# Mutating a helical minibinder against ribosomal protein uL11

An arginine on one of the strands of eukaryotic large ribosomal subunit protein uL11 is the landmark of this site. It offers a positive charge and a long stem to pack against, with a tyrosine two residues away and helices nearby.

Target: MPPKFDPNEIKVVYLRCTGGEVGATSALAPKIGPLGLSPKKVGDDIAKATSDWKGLKITVKLTIQNRQAQIEVVPSASALIIKALKEPPRDRKKQKNVKHCGNITFDEIVNIARQMRHRSLARELSGTIKEILGTAQSVGCNVDGRHPHDIIDDINSGALECPAS

Starting minibinder, 77 residues: PSEEEERNLFEVAEEAFEDGEYYDALELIYLFVREYGNSGNRRILRRARRIVRELARELGPYVPEARELERRLRRLQ

All structures and binding outcomes here are computed, and none is measured. Each variant is compared with the baseline, meaning the best design so far. Residues belong to the binder unless marked as the target's.

## E5R/L26V/L28K

E5, on helix 1, packs against target V12 and hydrogen bonds to its backbone. On helix 2, L26 has no stable contact and L28 grazes target T59.

With these mutations in place, the target is predicted to be engaged worse than by the baseline. R5 loses its hold, V26 reaches target L121, and K28 still only grazes. The binder shifts, forming salt bridges from E11 to target K31 and E27 to target R119. Losing the E5 anchor may outweigh those gains.

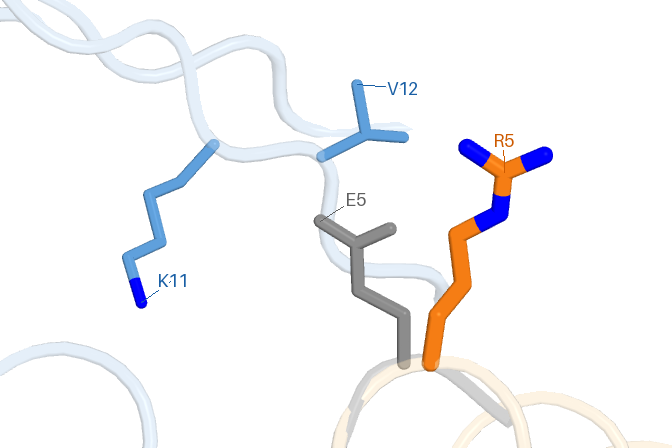
E5R near target K11 and V12, with the old side chain gray, the new one orange and target residues blue. In every panel, a dashed line is a polar contact in that particular model; the description keeps to bonds found in a majority of the models.

## D24N

D24, on helix 2, forms a salt bridge with target R16.

The D24N variant shows essentially unchanged predicted binding and is not kept. N24 rests against target S76 instead. New contacts, including a salt bridge from D19 to target K57, may compensate for the lost charge pair.

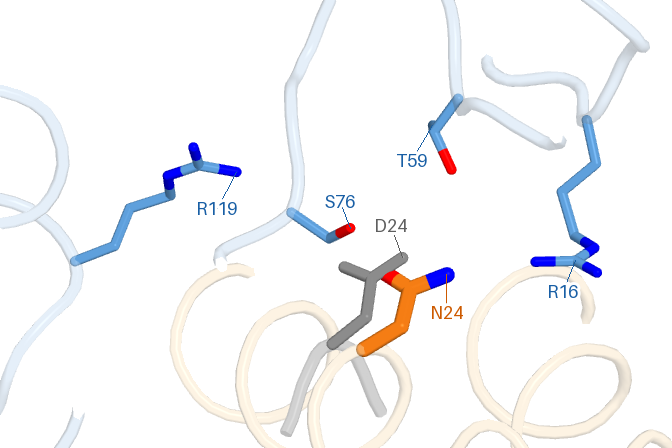
D24N with target R16, T59, S76 and R119.

## V12W/E65V

Binder V12 lies across target Y14, L15 and R16. E65, on helix 4, sits near the like-charged target E131.

Next to the baseline, this variant is expected to bind about equally well, so the baseline stays. W12 covers the same residues and adds a hydrogen bond to the backbone of target Y14, while V65 packs against target L121 and E131. A16 loses touch with target R16, so gains and losses may cancel.

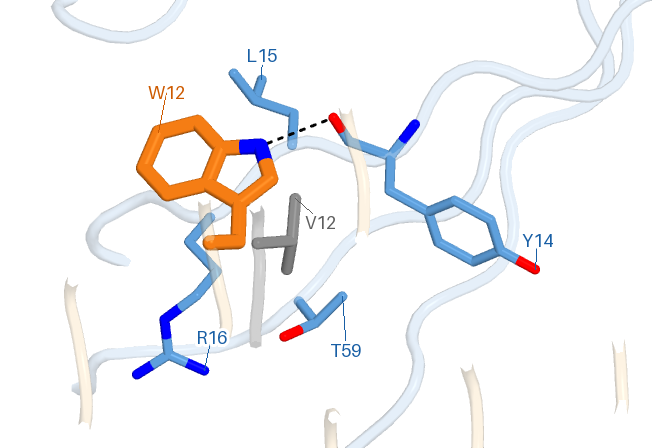
V12W with target Y14, L15, R16 and T59.

## E65G

Here E65, the acid facing target E131, is mutated alone.

Modelling E65G suggests better binding, and it becomes the baseline. G65 makes no lasting contact, while L31 settles against target Y14. Relief of charge repulsion is the likely benefit. Valine also removed that charge, but its bulk or the accompanying V12W may have masked the gain.

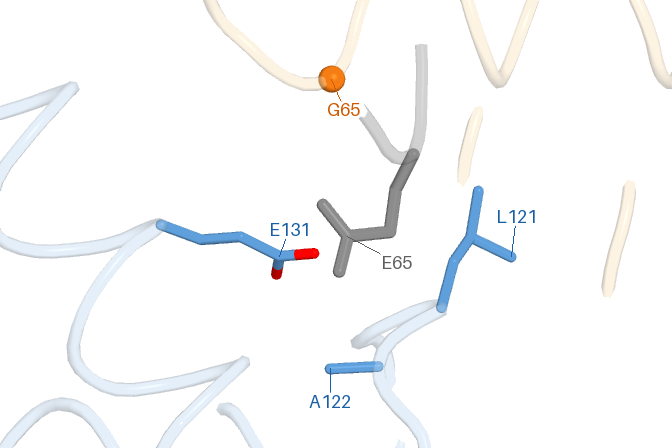
E65G with target L121, A122 and E131.

## A16K/Y30W

A16, on helix 1, brushes target R16. Y30, on helix 2, packs against target L121.

The predicted interface is worse than the baseline's. K16 puts a positive charge beside target R16, and W30 spreads across target R119 and L121. The binder moves, and E21 loses its salt bridge to target R16, although E15 gains one. Repulsion is a plausible cause, but the larger ring could also contribute.

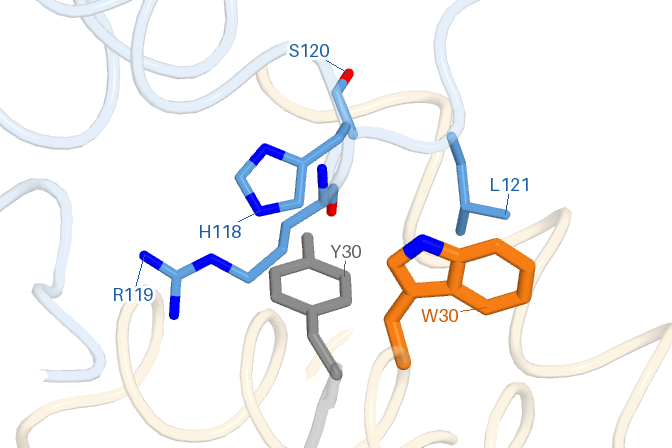
Y30W with target H118, R119, S120 and L121.

## L31E/Y36F/V52I

L31, on helix 2, packs against target Y14 and R119. Y36 skims target Y14, and V52, on helix 3, has no stable contact.

With this trio in place, the target is modelled as less well engaged. E31 forms a salt bridge with target R119 but gives up the packing, and neither F36 nor I52 holds the target. E21 also loses its contacts. A charge pair may be a poor substitute for leucine's nonpolar surface here.

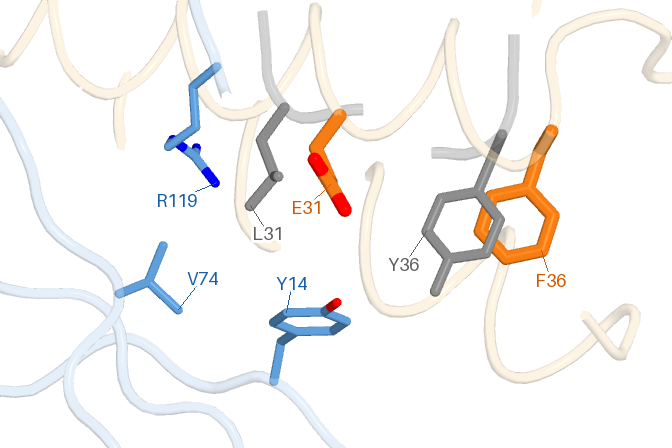
L31E and Y36F with target Y14, V74 and R119.

## E21Q/Y62F/R72A

Loop residue E21 pairs with target R16 and packs against target K57. Y62, in another loop, rests on target Q137, and R72, on helix 4, on target L121.

This variant shows about the same computed binding and is set aside. Q21 swaps the salt bridge for a hydrogen bond, F62 keeps the ring contact, and A72 only just reaches target L121. Neither the E21 charge nor the Y62 hydroxyl appears essential.

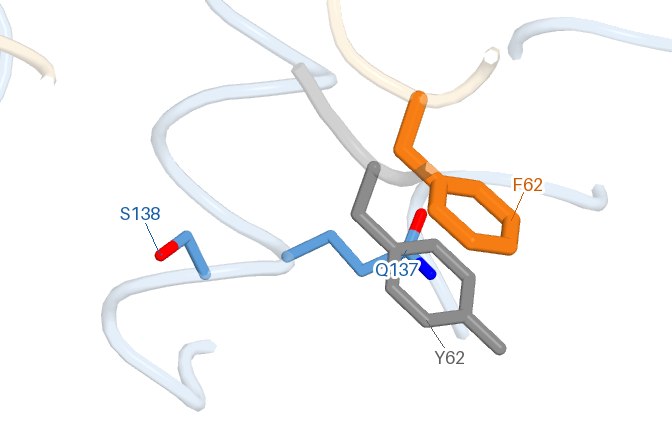
Y62F with target Q137 and S138.

## Y23H/I44V/V63A

Y23, on helix 2, packs against target S78 and S138. I44, on helix 3, has no persistent contact, and loop residue V63 grazes target S138.

Next to the baseline, this variant is predicted to bind better, and all three mutations carry forward. H23 packs against and hydrogen bonds to both target T135 and S138, while V44 and A63 make no stable contact. A compact ring with two nitrogens seems well suited to those hydroxyls, though this comparison cannot separate the mutations.

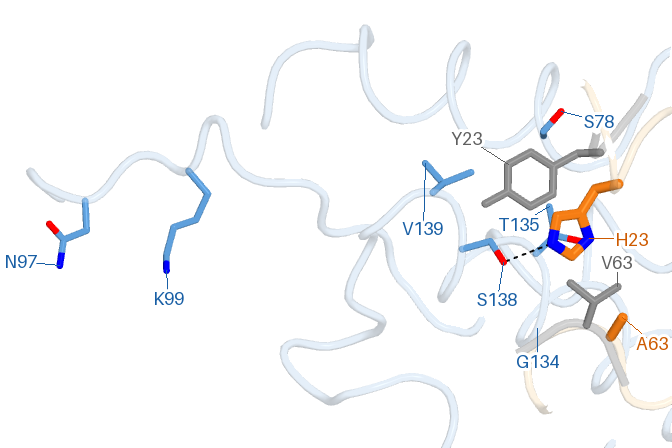
Y23H and V63A with target residues including S78, T135 and S138.

## D19N

D19, on helix 1, forms a salt bridge with target K57.

Modelling D19N suggests little change in binding, so D19 stays. N19 has no lasting contact, and E21 also slips off target K57. This bridge probably contributes little, as is common for charge pairs exposed to water.

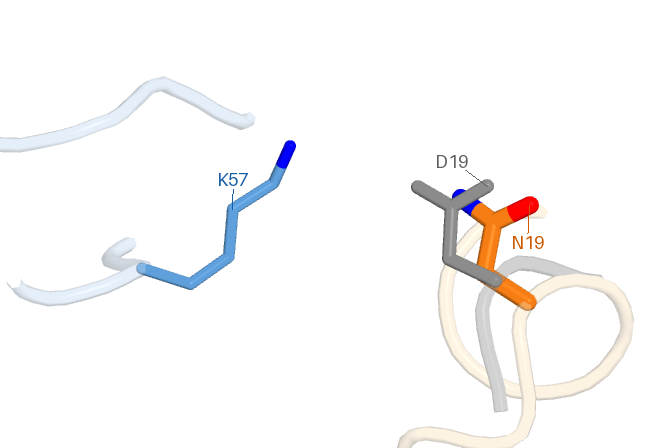
D19N with target K57.

## P1S/Y30E

P1 has no stable contact. In this baseline, Y30 packs against target L121 and E131 and hydrogen bonds to the latter.

The computed interface is better, and the pair enters the baseline. S1 brushes target K11. E30 stays against target L121, now joined by V33, but brings a like charge near target E131. Dropping the ring may let the helix sit closer, though the contacts do not fully explain the gain, and neither mutation is tested alone.

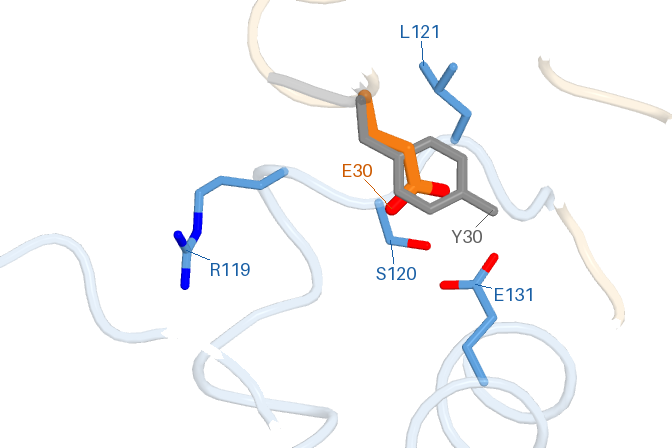
Y30E with target R119, S120, L121 and E131.

## E5L/A16E/L31Q

E5 holds the backbone of target V12, A16 packs against target R16, and L31 spans target Y14 and R119.

With these mutations in place, predicted engagement is far worse. L5 keeps the packing but cannot make the side-chain hydrogen bond. E16 forms a salt bridge with target R16, as does D19, while D24 loses its own. Q31 still touches target R119 but trades packing on target Y14 for a hydrogen bond. Disturbing three contact points together probably costs more than the new polar pairs return.

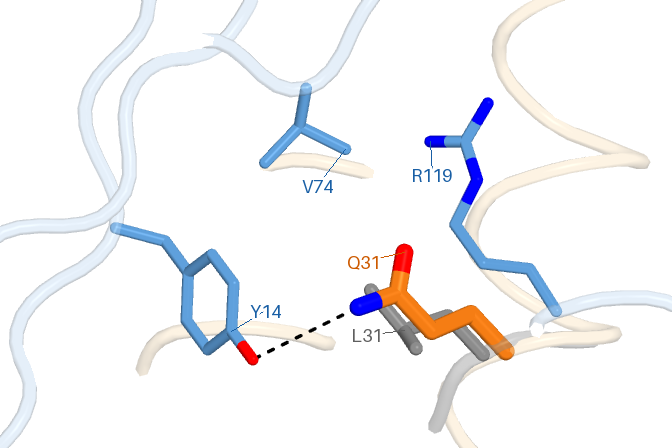
L31Q with target Y14, V74 and R119.

## H23E/E30Y/R34E

H23 bonds to target T135 and S138, and E30 rests on target L121. R34, on helix 2, packs against target H118 and R119 and hydrogen bonds to the H118 backbone.

This variant shows poorer predicted binding. E23 retains only a bond to target S138, Y30 packs against target R119 and L121, and E34 hardly reaches the target. L31 loses target R119 and V33 loses target L121, suggesting that helix 2 loosens along its length.

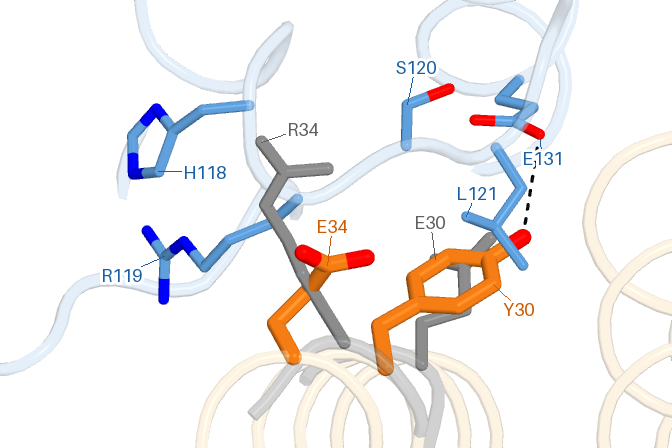
E30Y and R34E with target residues including H118, R119 and L121.

## H23Y

This reverts only H23, the partner of target T135 and S138.

Next to the baseline, H23Y is expected to bind worse. Y23 packs against target S78 and S138 and bonds to the S138 backbone, but misses target T135. Further along, E27, L31 and V33 each lose a contact. This isolates histidine's advantage over tyrosine, whose longer side chain may seat the helix less well.

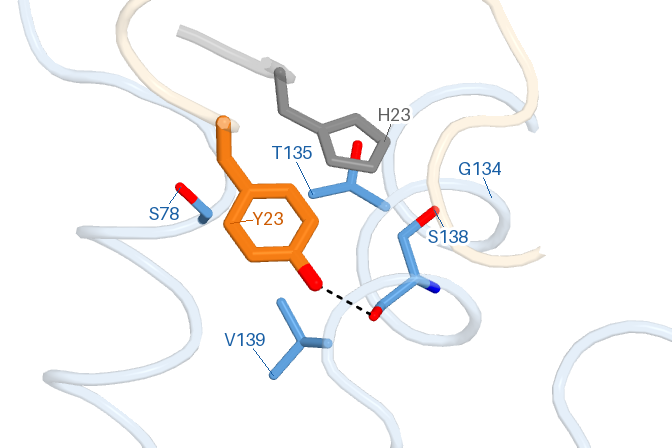
H23Y with target residues including S78, T135 and S138.

## H23W/R34K

H23 bonds to the two target hydroxyls, and R34 to the backbone of target H118.

Modelling this pair suggests poorer binding. K34 reproduces the arginine's contacts. W23 packs against target G134, T135 and S138 but bonds only to S138. Like glutamate and tyrosine, it lacks the bond to target T135, making position 23 the likelier cause.

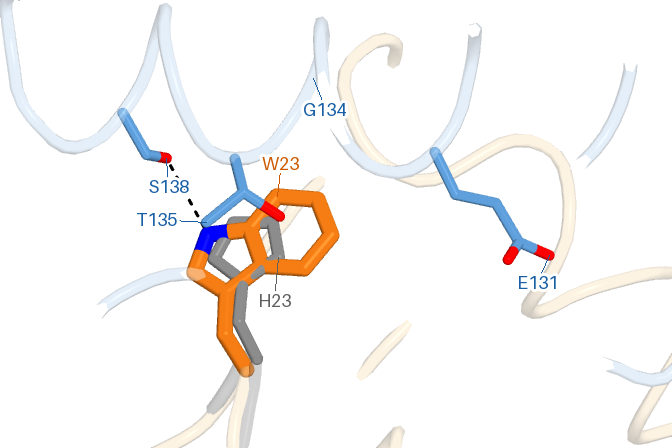
H23W with target E131, G134, T135 and S138.

## E5I/A16F

E5 bonds to the backbone of target V12, and A16 sits against target R16.

The predicted interface is worse than the baseline's. I5 packs against target V12 and Y14 without the hydrogen bond. F16 covers target R16, K57 and I58, while E15 and D19 replace D24 as salt-bridge partners of target R16. The added nonpolar contact apparently fails to offset the lost bond and the rearrangement.

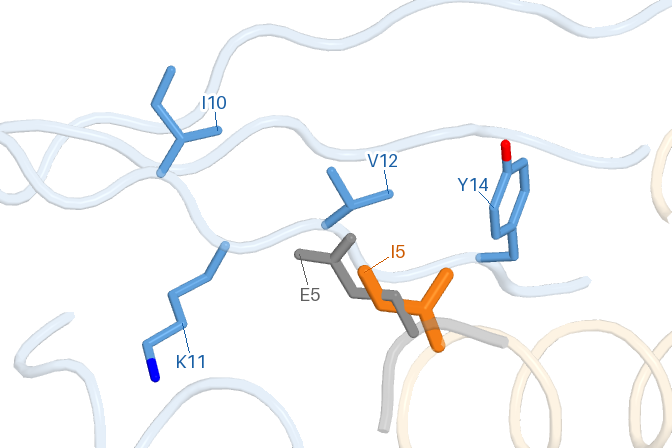
E5I with target I10, K11, V12 and Y14.

## What uL11 wants from a binder

The best design carries P1S/Y23H/Y30E/I44V/V63A/E65G. It is predicted to bind far better than the start, with a confidently modelled interface.

Its sequence: SSEEEERNLFEVAEEAFEDGEYHDALELIELFVREYGNSGNRRVLRRARRIVRELARELGPYAPGARELERRLRRLQ

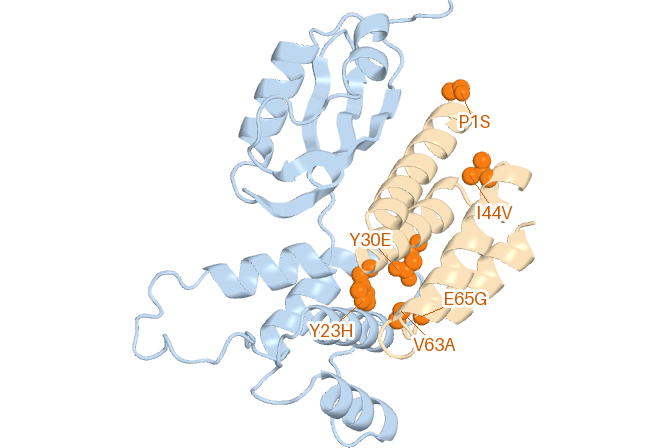
The final complex, with the target pale blue, the binder pale orange and side chains that differ from the start as orange spheres.

Along the target's strand, the predictions favor hydrogen bonds from E5 and N8 to the backbone, with L9 and V12 packed against target Y14. Around target R16, they favor a small A16 with acids nearby, although D19, E21 and D24 each tolerate neutralization. Every variant that replaces E5 or enlarges A16 is predicted to bind worse, always alongside other mutations.

On helix 2, the clearest preference is histidine at 23, bonding to both target T135 and S138. The predictions also favor a nonpolar L31 against target Y14 and R119, and a long, basic residue at 34 reaching the target H118 backbone. More tentatively, they favor glutamate over a large ring at 30, with V33 sharing target L121.

At 65, they favor glycine over an acid facing target E131. Elsewhere, they argue against giving up an existing backbone bond or nonpolar contact just to gain a salt bridge or more bulk.